# Designing a minibinder for a bacterial thioredoxin-like protein

A lone tryptophan sits among arginines at the very end of this target, a bacterial thioredoxin-like fold domain-containing protein. Its broad ring offers a greasy surface in an otherwise highly charged stretch. Here we follow a 94-residue minibinder as its side chains are swapped. All structures and binding outcomes below come from computation, with nothing measured.

Target: MQFIVYTRRGDSHGATIAGLIRALLSSRMVAGHVQLIDDPDLLRMNYISNVPTVMLDGSYISSGYVPTRSELETAIDRRQQALALSRSVFENTGDSRRWRR

Starting binder: SLETAELEIVKKGKLLIISFEELKSGSATVSIELITKDGSRSFILLGKMSVDEFEKLAKKIEDKFDSFFDNPSLVKDFIKKNYPSLQLFDFHFN

Modelled complex:
């Protein structure tokens, strides 16, 4: 699973959120990544109008506020459940190859 | 407009997902996920890459499907050897 934390340069909230996410992933033994983005041009290009903004696998967790530990844990649990369901489905299907662009 | 792409391969209880997201700066995020019933391993890359270069990378990973599932740490070695300008962020070793 992939997290993106949008922040401003010089704002410690982004690093704090990223640290909490990494700790949660480690303590739950969940494979994942946290990308911290503080480039104003990247924020504008990705239509981020408020910071901090936290995303997981393309879905918002929070926009314009620091998410709670509980909100992050819920997002991780829901994503794990979706991935587990997807894994179960592919184990019951034949071989496949699909591009999406 | 900004490009995205994804390759999904299911083979004998193994799921490979390789995704690309282009940023306006010309940088891209690439995700490589190796998923089995027993768990998963993922690698995230950041750096300059076009969607056409991503397609070539994805095909090379597909060609090494069996070896990468047998030893996922080889993905890191492959990227560092063949794409040394890409940064690996918060990758997980198991």
């Amino acid at each position: 699973m992939q997290f993106i934390v949008y922040t401003r340069r010089g704002d410690s909230h982004g690093a704090t959120i990223a640290g909490l996410i990494r700790a949660l992933l480690s303590s739950r033994m969940v494979a994942g990544h946290v990308q911290l983005i503080d480039d104003p041009d990247l924020l504008r290009m990705n239509y981020i109008s408020n910071v901090p903004t936290v995303m997981l696998d393309g879905s918002y967790i929070s926009s314009g506020y620091v998410p709670t530990r509980s909100e992050l844990e819920t997002a991780i649990d829901r994503r794990q459940q979706a991935l587990a369901l997807s894994r179960s489905v592919f184990e019951n299907t034949g071989d496949s190859r699909r591009w999406r662009r | 407009s900004l490009e995205t792409a994804e390759l999904e391969i299911v083979k004998k209880g193994k799921l490979l997902i390789i995704s690309f997201e282009e940023l306006k700066s010309g940088s891209a995020t690439v995700s490589i996920e190796l998923i089995t019933k027993d768990g998963s391993r993922s690698f995230i890359l950041l750096g300059k890459m076009s969607v056409d270069e991503f397609e070539k990378l994805a095909k090379k990973i597909e060609d090494k499907f069996d070896s990468f599932f047998d030893n996922p740490s080889l993905v890191k070695d492959f990227i560092k050897k063949n794409y040394p300008s890409l940064q690996l962020f918060d990758f997980h070793f198991n």

The binder's first strand starts out paired with the target's tail, hydrogen bonding to the backbone of S96, R98 and R100, while its helix rests against that tryptophan, W99. Every swap is made in the binder, and each step is compared with the current lead, the best design so far.

## Step 1: E3Q, S25Q, D90R

These swaps leave predicted binding about level, and the starting design stays the lead. Binder E3 only grazes target R101, while binder S25 and D90 have no stable partner, so there may be little to lose. The variant cannot be placed reliably on the target.

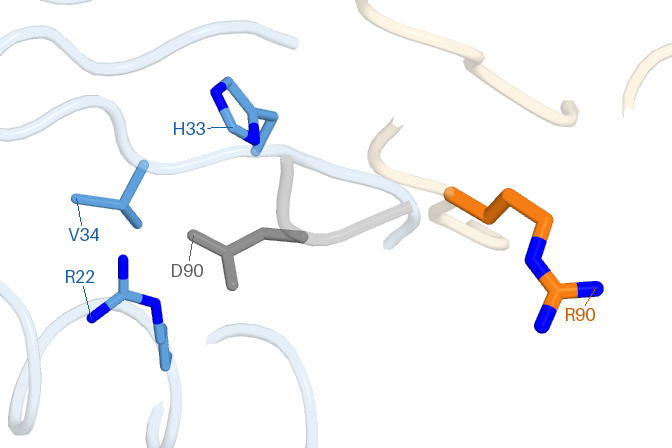
D90R overlaid on the earlier pose near target R22, H33 and V34, with the old side chain gray, the new one orange and target residues blue. Each close-up shows one of several predicted models, with close polar atoms joined by dashes; the text follows the consensus of the predictions, so the two can differ.

## Step 2: E6Q, E55F, E62Q

Computed binding goes down. In the lead, binder E6 and E62 form salt bridges with target R100 and R97, and binder E55 lies against target W99. Removing acids that face an arginine-rich tail is a plausible cost, though the variant has no trustworthy pose to confirm it.

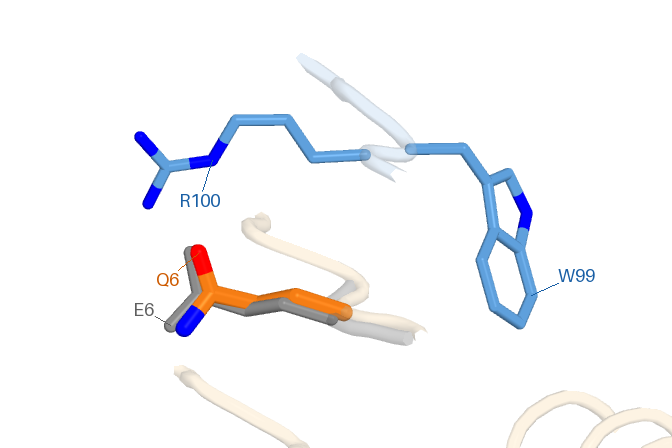
E6Q overlaid on the earlier pose, beside target W99 and R100.

## Step 3: A5V, L7Y, G13I

This variant ranks lower. Binder L7 nestles against target R97 and W99, while binder A5 and G13 skim the tail and target F90, respectively. All three swaps add bulk, which might crowd the interface, but the new pose is uncertain.

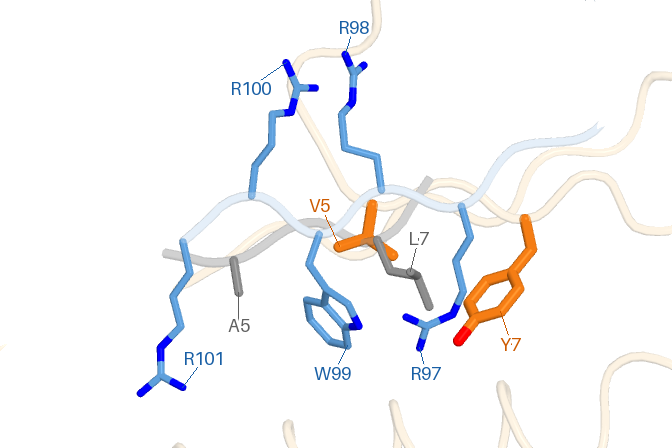
A5V and L7Y overlaid on the earlier pose, along target R97 to R101.

## Step 4: L7W, V10E, S42F

The trio comes out behind in the prediction, again without a dependable pose. Binder position 7 gets a still larger ring, and V10, which pairs with the backbone of target S96, becomes an acid less suited to a strand. Binder S42 has no lasting contact to lose.

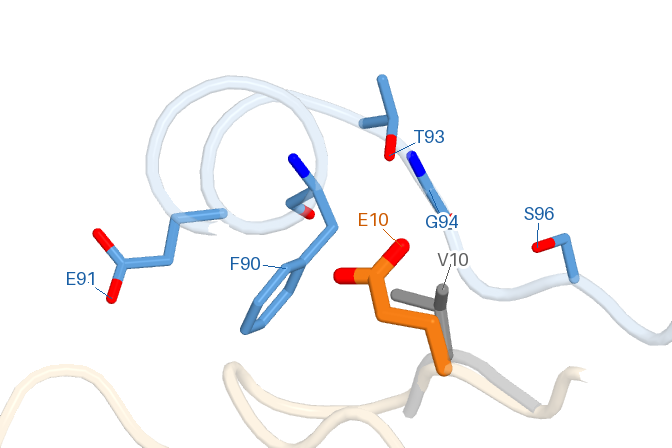
V10E overlaid on the earlier pose, near target F90, G94 and S96.

## Step 5: L7W, E55G, A58I

These changes are predicted to impair binding. All three binder residues touch target W99 in the lead. Two grow, while glycine removes a side chain and tends to loosen helices. The tryptophan's seat may be disrupted, although the variant's placement is unresolved.

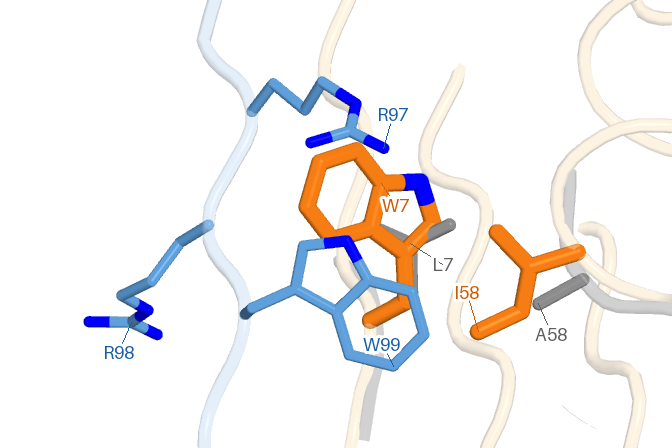
L7W and A58I overlaid on the earlier pose, beside target R97, R98 and W99.

## Step 6: L7F, I9V, E62I

The result is inferior by the score, with no clear pose. Binder I9 only brushes target S96 and R97, but E62I removes the charge that pairs with target R97. Every aromatic tried at binder position 7 has now accompanied a decline, hinting that leucine fits better, though none was tested alone.

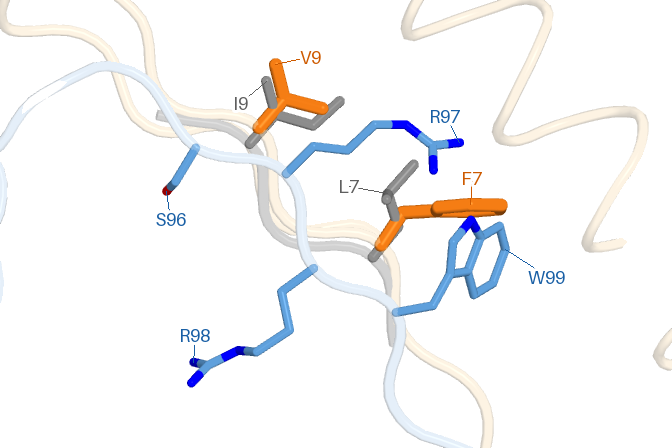
L7F and I9V overlaid on the earlier pose, along target S96 to W99.

## Step 7: E8V, I44G, F93L

Computed binding goes up sharply, and this becomes the current lead. Binder V8 gives up glutamate's salt bridge to target R98 but keeps the backbone hydrogen bond, and valine is a good strand former. Binder G44 lightly touches target G58 and Y60, while L93, like the phenylalanine before it, makes no consistent contact.

The pose also shifts. Binder K24 meets target E71, binder S25 meets target Y65, and binder S31 hydrogen bonds to target S59, while binder A58 leaves target W99. Broader contact with the target's body may explain the gain, but no single swap can claim it.

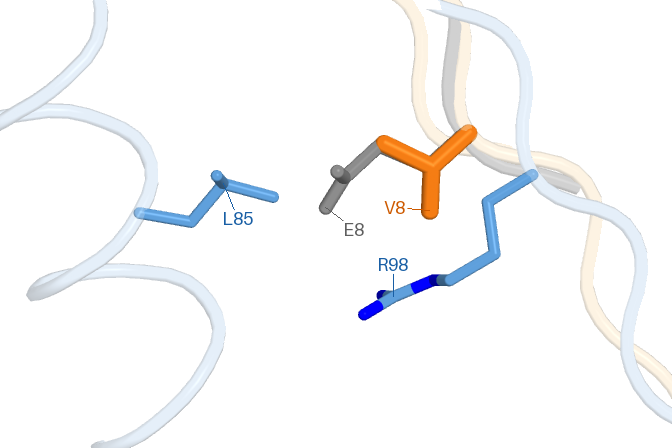
E8V near target L85 and R98, with the old binder overlaid on the new pose.

## Step 8: S42I

This single swap ranks higher and is carried forward. The binder's serine hydrogen bonds to the backbone of target D57, whereas isoleucine lies against target G58. Glycine leaves its backbone exposed, so a branched, strand-friendly hydrocarbon plausibly covers this loop well. Binder T29 also gains a hydrogen bond to the backbone of target Y60, while binder Q87 stops packing against target Y47.

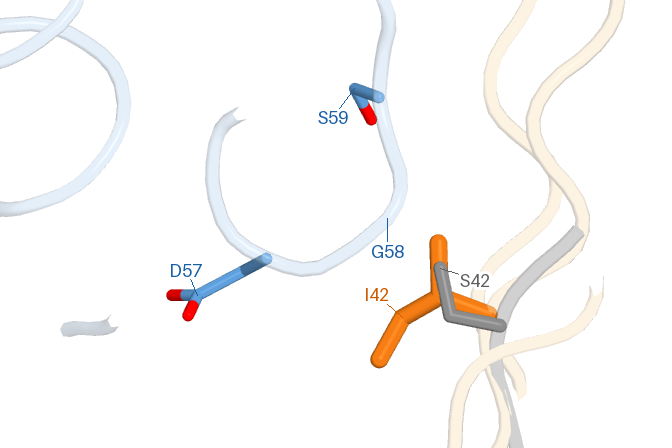
S42I beside target D57, G58 and S59.

## Step 9: T36Y, V51Q, F91N

Computed binding goes down steeply. Binder F91 covers target D57 and G58, and binder V51 leans on target R101, but their polar replacements hardly reach those partners. Binder position 36 only skims target F90 either way. Lost nonpolar packing is a likely contributor, and binder E6 also loses the lead's salt bridge to target R98.

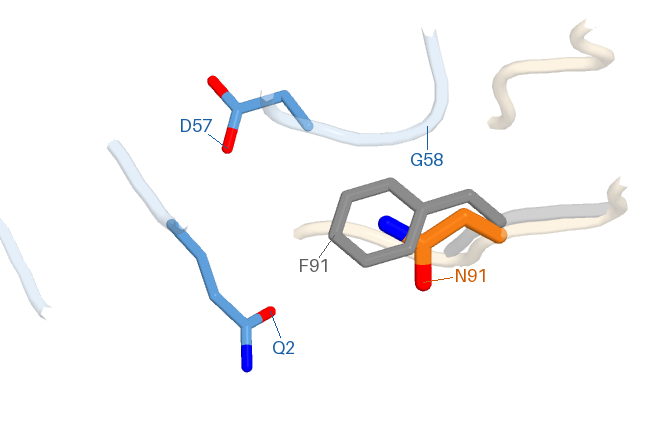
F91N beside target Q2, D57 and G58.

## Step 10: T29F, T36Y, D52Y

The variant comes out far behind in the prediction. Binder F29 rests on target S59 and Y60 but lacks threonine's hydrogen bond to the Y60 backbone. Binder Y52 forfeits aspartate's salt bridge to target R101, and Y36 again adds little at target F90. The rings seem to be poor substitutes for specific polar contacts.

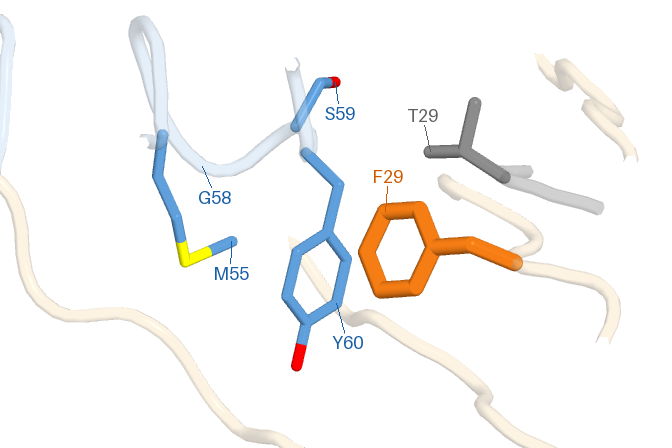
T29F beside target M55, G58, S59 and Y60.

## Step 11: E33Y, K37Y, E62Y

These tyrosines are predicted to impair binding severely, and no convincing pose emerges. In the lead, binder E33 and E62 form salt bridges with target R79 and R97, while binder K37 grazes target F90. Lost charge pairing and added bulk could both contribute.

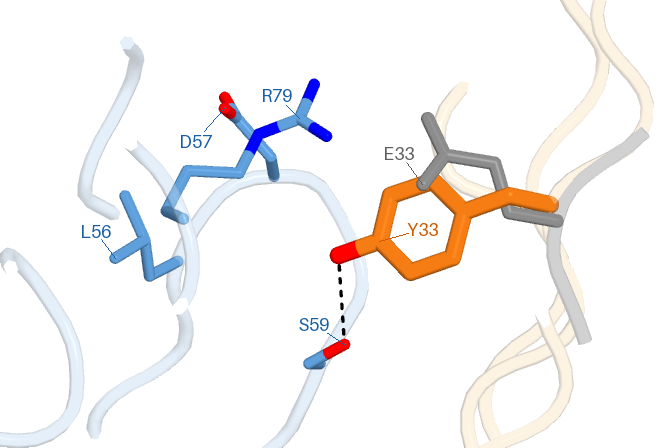
E33Y overlaid near target D57, S59 and R79.

## Step 12: I35K, D38K, F89N

This set is superior by the score and becomes the current lead. Binder K35 keeps isoleucine's contact with target F90 and also reaches target S86, as lysine's long hydrocarbon stem allows. Binder position 38 remains unengaged.

Binder N89 gives up phenylalanine's contacts with target Y6 and N46, but still touches target M55 and Y60 and adds a hydrogen bond to the backbone of target G58. Binder G44 loses its own backbone bond to that glycine, and binder I42 moves to target D57. The asparagine may suit this exposed backbone, though its share of the gain is unknown.

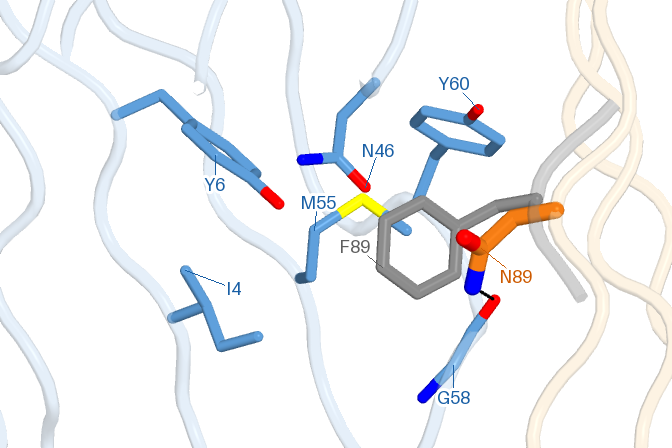
F89N among target Y6, N46, M55, G58 and Y60.

## Step 13: K35W

On its own, this swap ranks lower. The binder's tryptophan touches target L83 and S86 but misses F90, which both lysine and isoleucine reach. Binder T29 also stops packing against target Y60. A slimmer side chain seems to fit this face of the target's helix better than a rigid double ring.

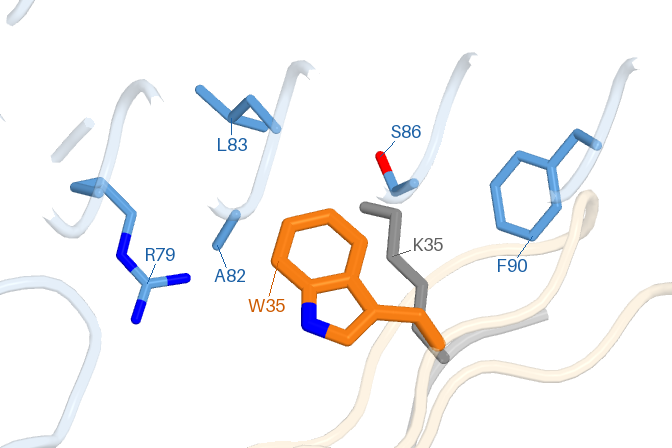
K35W beside target L83, S86 and F90.

## Step 14: L45E, D52E, E62D

Computed binding goes down a long way. Binder E52 and D62 keep the salt bridges to target R101 and R97, although the shorter D62 no longer packs along its arginine. Binder position 45 remains marginal to target Y60, and binder E6 loses its bridge to target R98. These contact changes do not readily explain so large a drop, and a charge replacing leucine might unsettle the binder's own fold.

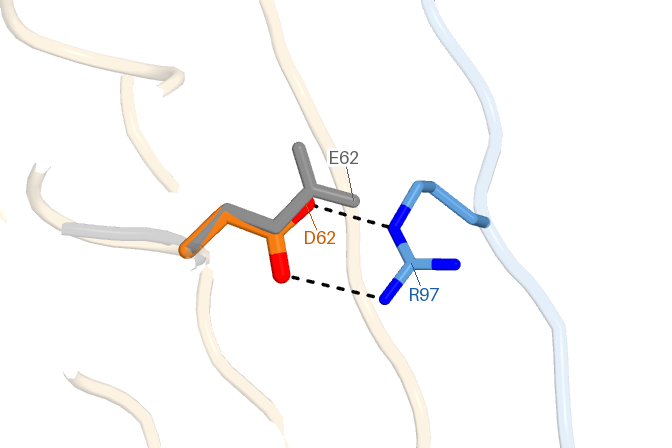
E62D beside target R97.

## Step 15: I17H, L46W, E55P

The prediction is essentially unchanged, so the current lead stays. Binder W46 spreads from target Y60 across I61, S62, S63 and Y65, and binder H17 adds target L85 to its contact with A82. Binder P55 still touches target W99 but cannot form a salt bridge with R101, and binder K24 loses its bridge to target E71. Gains and losses may cancel out.

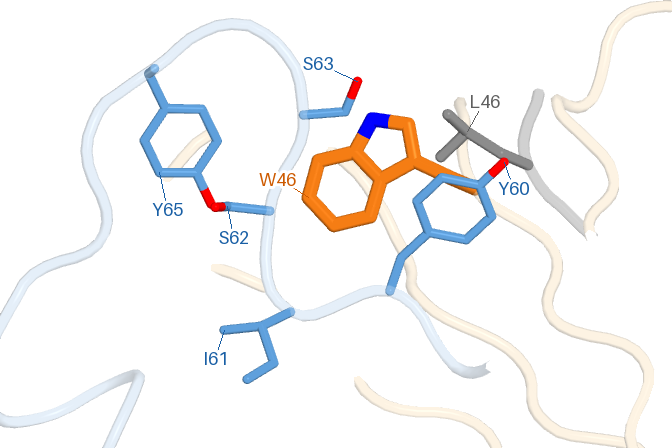
L46W along target Y60 to S63 and Y65.

## Step 16: E6D, K24H, L45K

This combination ranks much lower. Binder E6 bridges target R98 and R100, but the shorter aspartate pairs only with R100. Binder H24 trades lysine's salt bridge to target E71 for a hydrogen bond and leaves target Y65. Binder K45 just skims target Y60. Lost reach is a plausible cause, as is another charge at position 45.

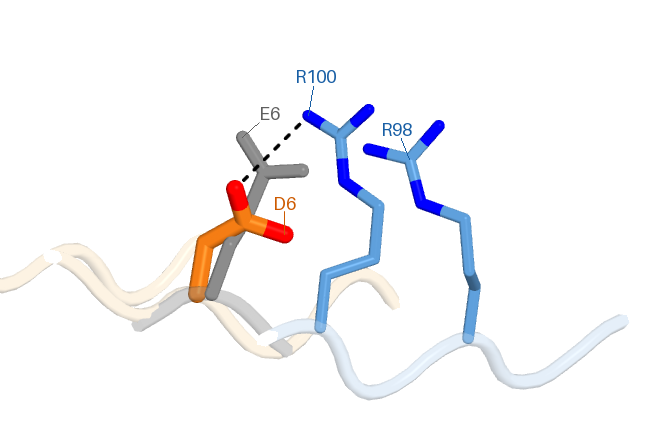
E6D beside target R98 and R100.

## Step 17: E33Q

Predicted binding holds about steady, and the swap is not kept. The binder's glutamine replaces a salt bridge to target R79 with hydrogen bonds to target R79 and S86. A polar group of this length appears to suffice, with or without the charge.

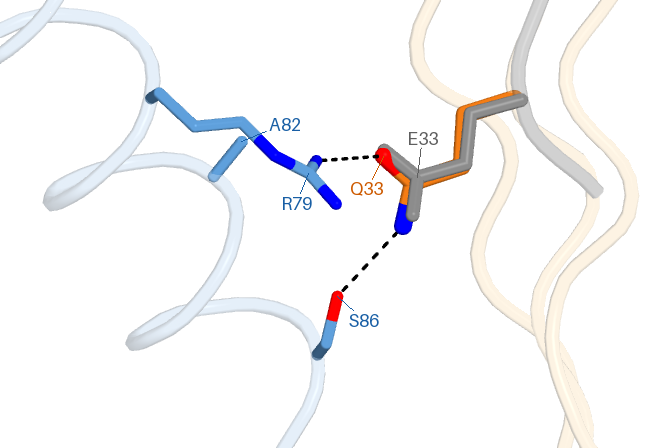
E33Q beside target R79, A82 and S86.

## What this target wants

The overall best is the step 12 design, carrying E8V, I44G, F93L, S42I, I35K, D38K and F89N. It ranks far above the start, with a confidently predicted interface.

Final binder: SLETAELVIVKKGKLLIISFEELKSGSATVSIELKTKKGSRIFGLLGKMSVDEFEKLAKKIEDKFDSFFDNPSLVKDFIKKNYPSLQLNDFHLN

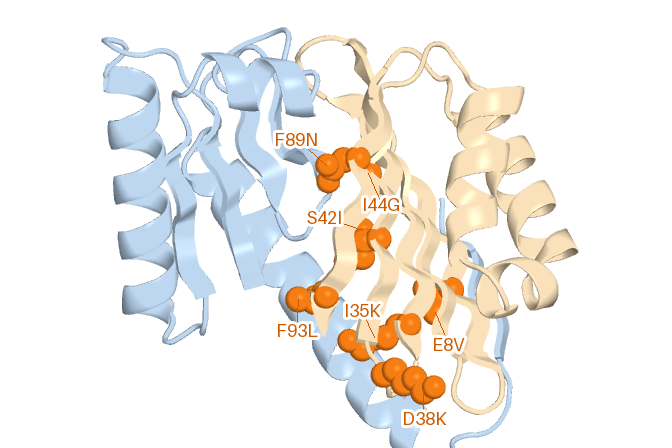
The final complex, with the target pale blue, the binder pale orange and side chains that differ from the start as orange spheres.

At the target's tail, the predictions favor backbone pairing through binder positions 6, 8 and 10, with L7, F54 and E55 against target W99. They favor acids facing the arginines: binder E6 for target R98 and R100, binder E62 for target R97, and binder D52 for target R101. Position 8 can do without a charge.

On the target's body, they favor nonpolar cover from binder I42 and F91 at the D57–G58 loop, with hydrogen bonds from binder T29, S31 and N89 to target G58 through Y60. The helices suit long, slim side chains: binder K24 at target E71, glutamate or glutamine at binder position 33 for target R79, and binder K35 at target S86 and F90.

The predictions disfavor tryptophan at binder position 35. Less certainly, since these swaps came in groups, they argue against aromatics at binder positions 7, 29 and 36, shortening or neutralizing E6 and E62, polar replacements for V51 and F91, and a charge at position 45.